# Side-chain replacements in a minibinder against a bacterial PadR domain

A tyrosine near the start of a helix, just beyond a histidine-bearing loop, marks the site studied here on a bacterial PadR N-terminal domain-containing transcription regulator. The binder was a 74-residue helical miniprotein. All structures were computed, and effects on binding were judged by a model's interface score rather than by measurement.

Target sequence: MAASTSKSDAPALTPAMHHILLALLEGDRHGYAIMQAIELISRGEMRLGPGTLYTSIKKLLDAKLIEETDERPDEDDERRRYYRLSSAGREAVLAETRRLSRLVAFAHKHARHAVLA

Starting binder: GLSKKLQDRVPFVMQRFIDLLNKGGASDDDLEALFNLALEVALDVDAEGDDDDDDDDEFFSFVFNWFYERRRRS

Structure prediction before any mutation:
């Protein structure tokens, strides 16, 4: 029996998940600030649907790529949930960046009119 | 099915949204607070169990889309 038991279980990053991770690179943010940062990073072109932000945050929490934190130990009604990259989240961003860099390099090498930004 | 505390939070978010709409002008602080509250409640409802109530899903979708459109147009 020639069983192949190759295991590669890391979840693939959707564009929404990737942008959320990018939004957290410079520091912890609450949800509204993540939304604002995504708009800036994408220059207005990343438009998350109504549930996509929370679905993507849920997936990232489940995969332990981000964590909830409370950097403002305020009393009662002032409590907010902030999110931050975990160590695994930082590694995922770096890995995705390397993957995209390889694709960009391939495109430049094989396209006569590739445009550098 | 949901915990008692969480069951009360969905109507609270609904009422806060209605109050904001009736106010005739929302500050950025009001928008930020409501968005974060709605997001946190939606995540808690999903995490505690099966979020099978379509009315809640429709409400959160409406709220999030309203924020999205307002931010895009402003």
């Amino acid at each position: 029996m020639a069983a192949s038991t190759s295991k590669s279980d890391a979840p693939a990053l959707t564009p929404a998940m990737h942008h959320i991770l990018l939004a957290l690179l410079e520091g912890d943010r609450h949800g509204y600030a993540i939304m604002q940062a995504i708009e800036l990073i994408s220059r207005g072109e990343m438009r998350l649907g109504p549930g996509t932000l929370y679905t993507s945050i849920k997936k990232l929490l489940d995969a332990k790529l981000i964590e909830e934190t409370d950097e403002r130990p305020d009393e009662d009604d002032e409590r907010r949930r902030y999110y931050r990259l975990s160590s695994a989240g930082r590694e995922a961003v770096l890995a995705e960046t390397r993957r995209l860099s390889r694709l960009v390099a391939f495109a430049h090498k094989h396209a006569r009119h590739a445009v550098l930004a | 099915g949901l915990s008692k505390k969480l069951q009360d939070r969905v109507p609270f978010v609904m009422q806060r949204f209605i109050d904001l709409l009736n106010k005739g002008g929302a500050s950025d602080d009001d928008l930020e607070a409501l968005f974060n509250l709605a997001l946190e409640v939606a995540l808690d409802v999903d995490a505690e169990g099966d979020d099978d109530d379509d009315d809640d899903d429709e409400f959160f979708s409406f709220v999030f889309n309203w924020f999205y459109e307002r931010r895009r147009r402003s």

Initially, the binder's second helix ran from this tyrosine, target Tyr32, across the target's nonpolar Tyr54 and Ile57, presenting acids to its Arg80, Arg81 and Lys58. The binder's third helix lay against target residues including Arg47 and Pro50. Each design was made from, and compared with, the best so far, termed the template.

## 1. L43R

L43R left predicted affinity essentially unchanged. Binder Leu43 had packed against target Tyr54, Ile57 and Lys58. In a shifted pose, the arginine retained Tyr54 but approached the like-charged target Arg81. New packing on target Pro50 may have compensated. The template was kept.

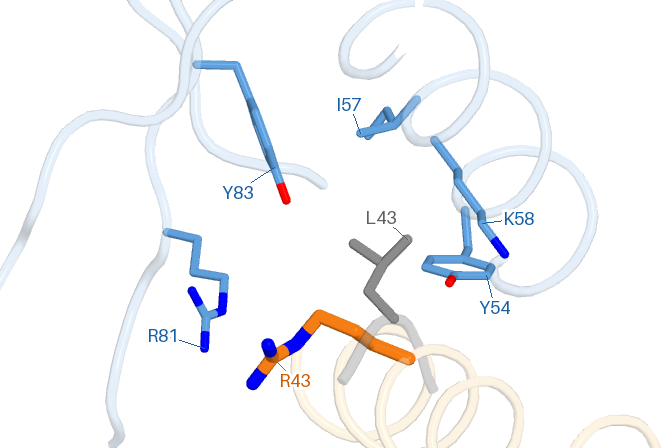
L43R near target Tyr54, Ile57, Lys58 and Arg81, with the old side chain gray, the new orange and target residues blue. Here and below, any dashes link polar atoms that lie close in one sampled model; the text follows the consensus of the predictions, so the two can differ.

## 2. E32S and N36D

Together, E32S and N36D increased predicted affinity, giving a new template. Binder Ser32 exchanged the glutamate's salt bridge with target Arg80 for a hydrogen bond and let go of target His30. Binder Asp36 took over the bridge while preserving the asparagine's hydrogen bonds to target His30 and the Gly31–Tyr32 backbone. A carboxylate plausibly suits this meeting of backbone donors and positive charge, although neither replacement was tested alone.

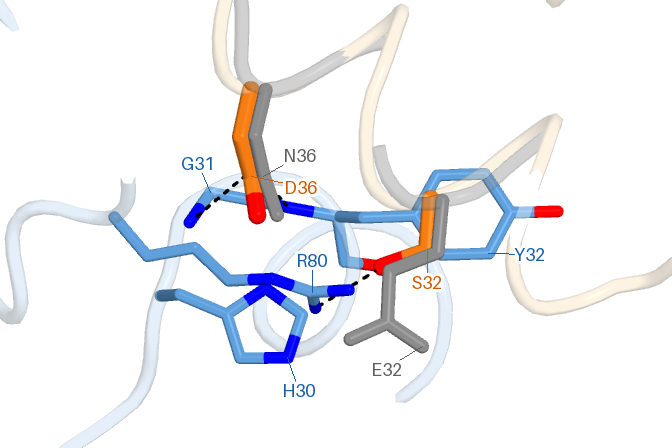
E32S and N36D beside target His30, Gly31, Tyr32 and Arg80.

## 3. Y68E

The Y68E design scored above the template and replaced it. Binder Tyr68 had rested on target Arg47 and Leu48, whereas the glutamate touched target Pro50 and formed no salt bridge. Binder Arg71 gained a hydrogen bond to the target's Leu48 backbone, suggesting that removing the ring gave it access to the loop.

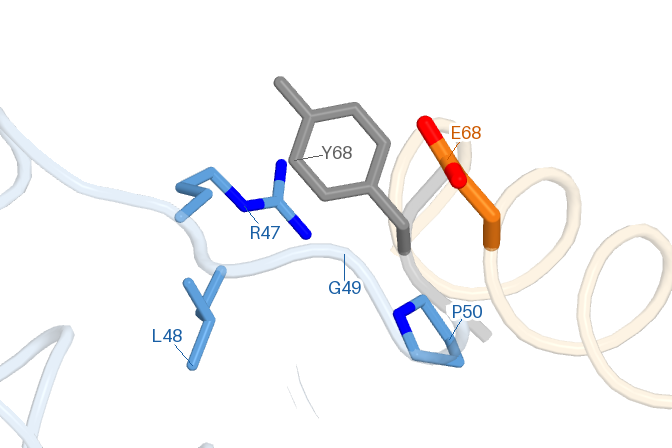
Y68E beside the target's Arg47–Pro50 segment.

## 4. D28G, A33S, D36T and E68Q

Combining D28G, A33S, D36T and E68Q sharply decreased predicted affinity. No reliable pose emerged. Binder positions 28 and 33 had contributed little contact, so losing the Asp36 bridge to target Arg80 was a likelier cause, though unproven.

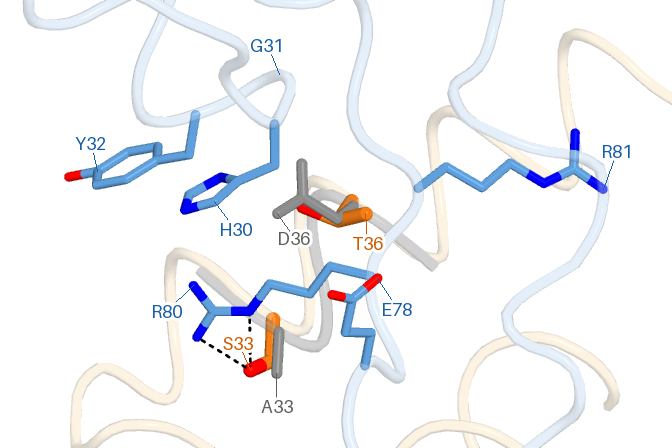
D36T and A33S near target His30, Tyr32 and Arg80.

## 5. A33P, D36Q, L39V and E68Y

With A33P, D36Q, L39V and E68Y, the design scored far below the template. The binder adopted a different pose, in which none of these positions made steady contact. Proline may have disturbed the second helix, while glutamine lacked the charge that had paired with target Arg80.

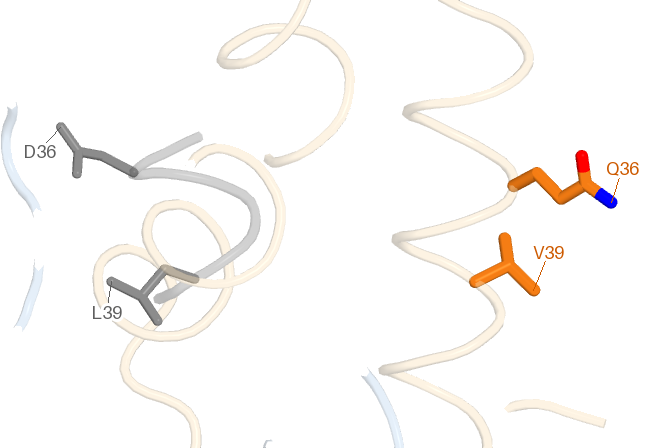
D36Q and L39V, with the old binder laid onto the new pose and no target residue close enough to draw.

## 6. D28E and N65D

D28E with N65D scored about level with the template, which was retained. Unlike the shorter aspartate, binder Glu28 reached target Tyr32, packing against it and forming a hydrogen bond. Binder position 65 stayed clear of the target. The added contact thus brought no evident benefit.

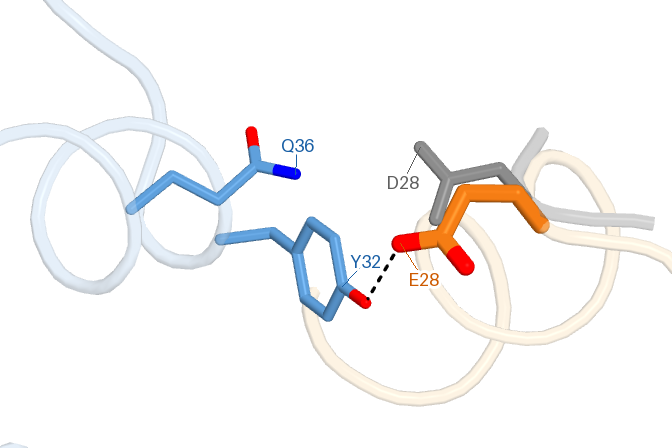
D28E beside target Tyr32 and Gln36.

## 7. D28E, F35L, L43I and N65D

The set D28E, F35L, L43I and N65D was expected to enhance affinity and became the template. Binder Leu35 kept target Tyr32, Met35 and Pro50 but lost the phenylalanine's reach to Gly31 and Leu53. Binder Ile43 held target Tyr54 and Ile57 without touching Lys58, and binder Leu39 regained Ile57. Since D28E and N65D had been neutral together, one or both hydrophobic replacements probably mattered, perhaps by letting the helix seat better.

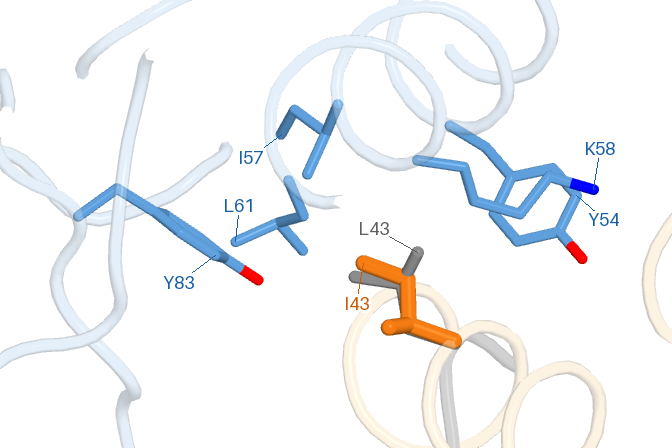
L43I among target Tyr54, Ile57, Lys58 and Leu61.

## 8. L35Y

Predicted affinity fell steeply with L35Y. The tyrosine reached beyond the leucine's contacts to target Gly31, Gly49 and Leu53, and hydrogen-bonded to the target's Leu48 backbone, which binder Arg71 released. Because phenylalanine had been tolerated earlier, the hydroxyl may have been the liability in this largely nonpolar pocket.

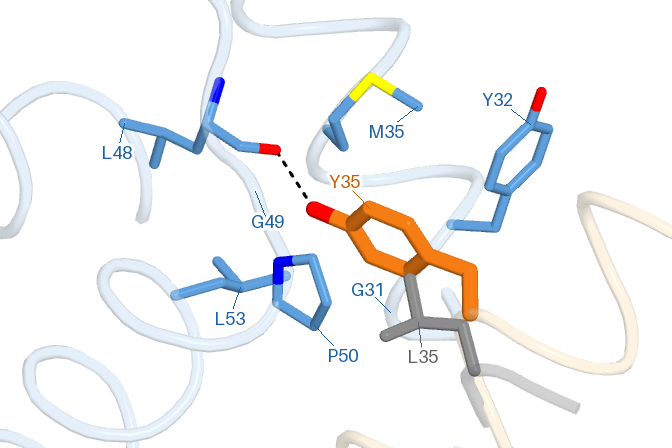
L35Y among target Tyr32, Met35, Leu48, Pro50 and Leu53.

## 9. E40D, D46A, F64S and F67A

The design carrying E40D, D46A, F64S and F67A was far inferior by the score. Its pose was uncertain. It shortened the acid bonded to the target's Arg81 backbone, removed the charge facing target Lys58, and stripped the rings covering target Pro50. Any of these could have contributed.

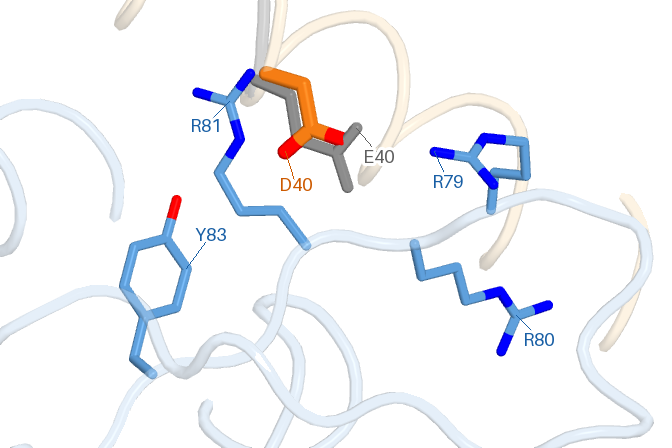
E40D near target Arg79, Arg80, Arg81 and Tyr83.

## 10. R16K, L31A, D46S and F64W

R16K, L31A, D46S and F64W were together expected to reduce affinity greatly. Binder Trp64 abandoned the phenylalanine's contacts with target Gly51 and Tyr54 for Met35, Gly49 and Leu53, possibly crowding binder Leu35 off target Pro50. Binder Ser46 could not maintain the salt bridge to target Lys58. The other replacements lay outside the interface.

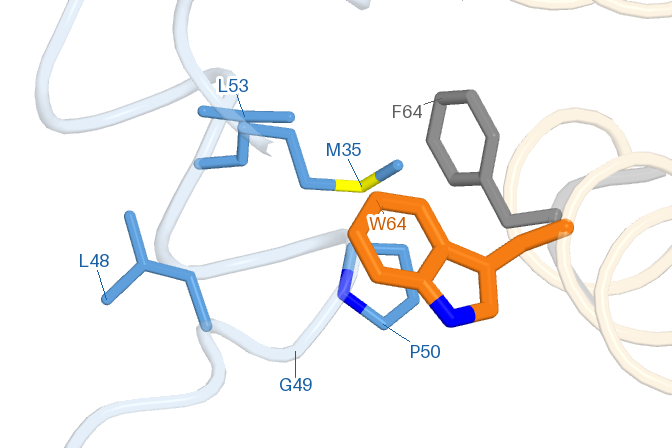
F64W near target Met35, Gly49, Pro50 and Leu53, with the old binder laid onto the new pose.

## 11. S32A, F64S and E68W

A large decrease in predicted affinity followed S32A, F64S and E68W. Binder Ala32 could not hydrogen-bond to target Arg80, and binder Ser64 retained target Pro50 but lost Gly51 and Tyr54. Binder Trp68 restored bulk against the target's Arg47–Gly49 loop, evidently without rescuing the design.

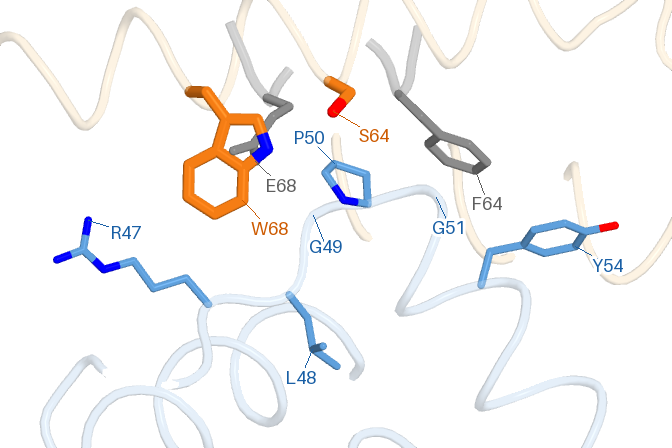
E68W and F64S beside target Arg47, Pro50, Gly51 and Tyr54.

## 12. E28Q, S32Q, D44E and F67L

The combination of E28Q, S32Q, D44E and F67L scored well below the template. The model could not place it confidently. Binder positions 28, 32 and 67 had all touched target Tyr32, and binder Asp44 had paired with target Arg81, so no single cause could be assigned.

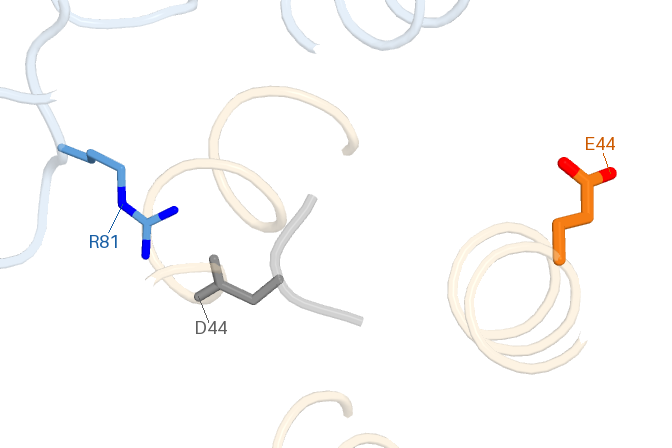
D44E near target Arg81, with the variant laid onto the template's pose.

## 13. E40D, I43R and F64A

E40D, I43R and F64A markedly lowered predicted affinity. Again, no dependable pose was obtained. Binder Ile43 and Phe64 had both packed on target Tyr54, so replacing them probably undermined that hydrophobic patch, while the shorter binder Asp40 may have fallen short of target Arg81.

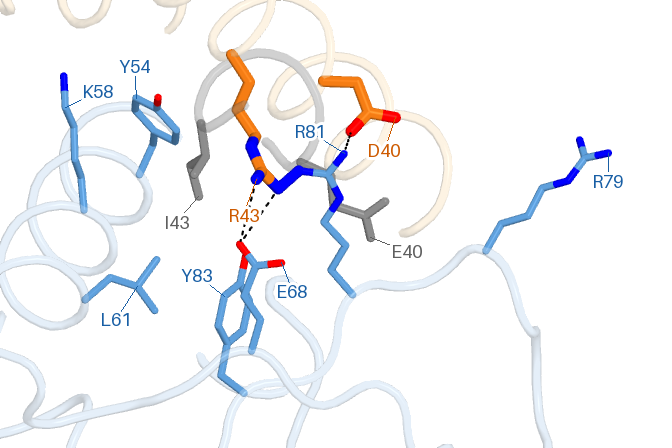
I43R and E40D near target Tyr54, Lys58, Glu68 and Arg81.

## 14. I43R

On its own, I43R was much inferior by the score. The arginine left target Tyr54 and Ile57 for Leu61, forming a salt bridge with target Glu68 but approaching target Arg81. In design 1, arginine had kept Tyr54 and been tolerated, suggesting that its cost depended on the surrounding packing.

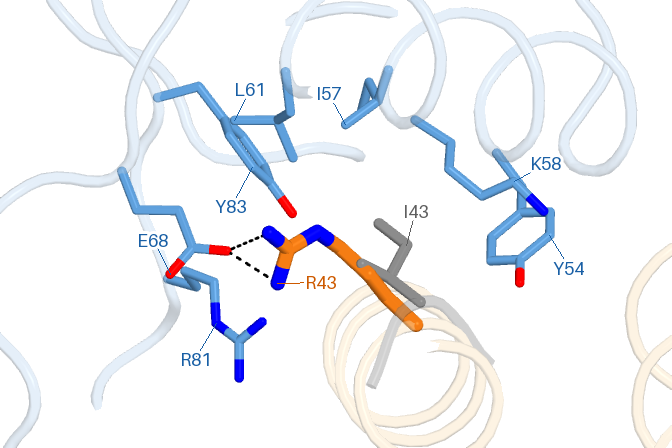
I43R among target Tyr54, Ile57, Leu61, Glu68 and Arg81.

## 15. F12L, R16Y and F67W

Predicted affinity increased with F12L, R16Y and F67W, and all were carried forward. Binder Trp67 kept the phenylalanine's contacts with target Tyr32 and Pro50 and added Met35, which binder Arg71 vacated. The broader ring plausibly covered this surface better. The first-helix replacements made no steady target contact, but could have acted through the binder's fold.

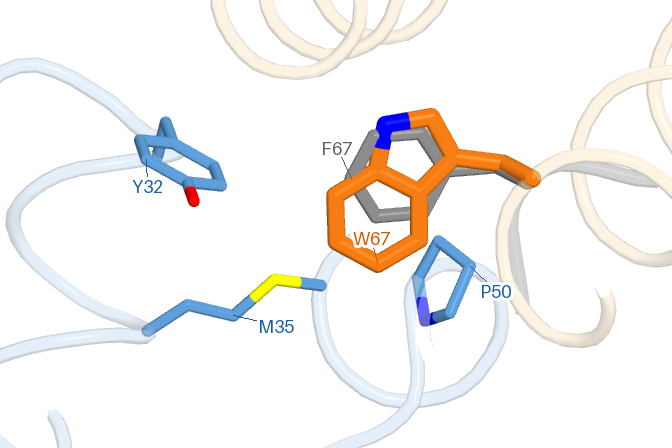
F67W against target Tyr32, Met35 and Pro50.

## 16. L35Y and D57Y

Paired, L35Y and D57Y scored far below the template. Binder Tyr35 again reached deeper than leucine, bonding to the target's Leu48 and Gly49 backbone. The pose shifted, and binder Ile43 lost target Ile57. Binder Tyr57 gained packing on target Tyr54, but the outcome resembled that of L35Y alone.

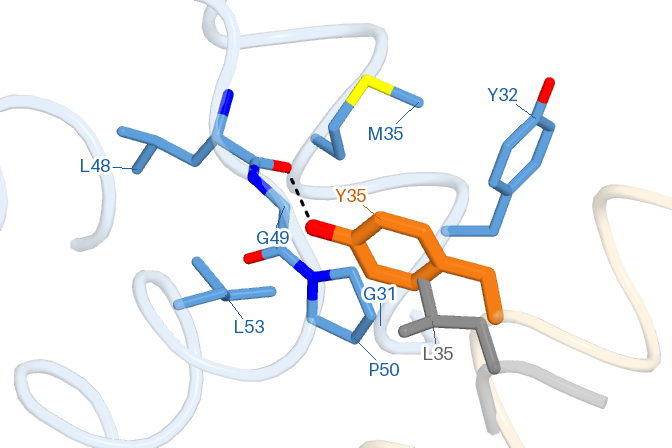
L35Y among target Tyr32, Met35, Leu48, Gly49 and Pro50.

## 17. D29A, D46V and D57Y

D29A, D46V and D57Y were expected to reduce affinity, though less severely. Binder Val46 still touched target Lys58 but could not form a salt bridge, and binder Ala29 lost a marginal contact with target Arg80. Packing of binder Tyr57 on target Tyr54 apparently did not offset the lost charges.

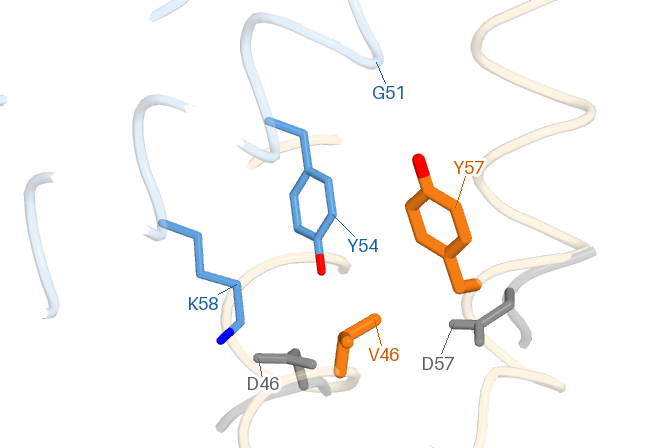
D46V and D57Y near target Gly51, Tyr54 and Lys58.

## The resulting binder

Design 15 was the best overall, scoring far above the start with a confidently modelled interface. It carried F12L, R16Y, D28E, E32S, F35L, N36D, L43I, N65D, F67W and Y68E.

Final sequence: GLSKKLQDRVPLVMQYFIDLLNKGGASEDDLSALLDLALEVAIDVDAEGDDDDDDDDEFFSFVFDWWEERRRRS

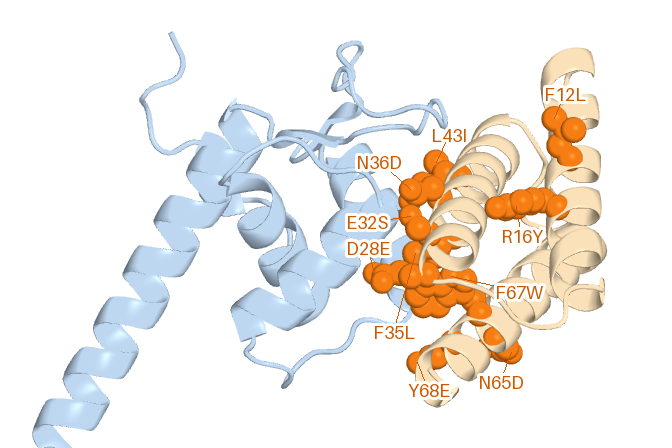
The final complex, with the target pale blue, the binder pale orange and side chains differing from the start as orange spheres.

The predictions favored a hydrophobic centre bordered by acids. Aliphatic binder residues at 35, 39 and 43, with Phe64 and Trp67, covered target Tyr32, Met35, Pro50, Tyr54 and Ile57. Binder Asp36 and Ser32 engaged target Arg80, with Asp36 also bonding to His30 and the adjoining backbone. Binder Glu40 and Asp44 met target Arg81, and binder Asp46 paired with target Lys58. Glutamate was preferred to tyrosine at binder position 68.

The predictions argued most directly against tyrosine at binder position 35 and, in the later template, arginine at 43. Neutralizing Asp36 or Asp46, or resizing Phe64, was also disfavored, though only in combination with other replacements. Extra contacts alone did not assure higher predicted affinity.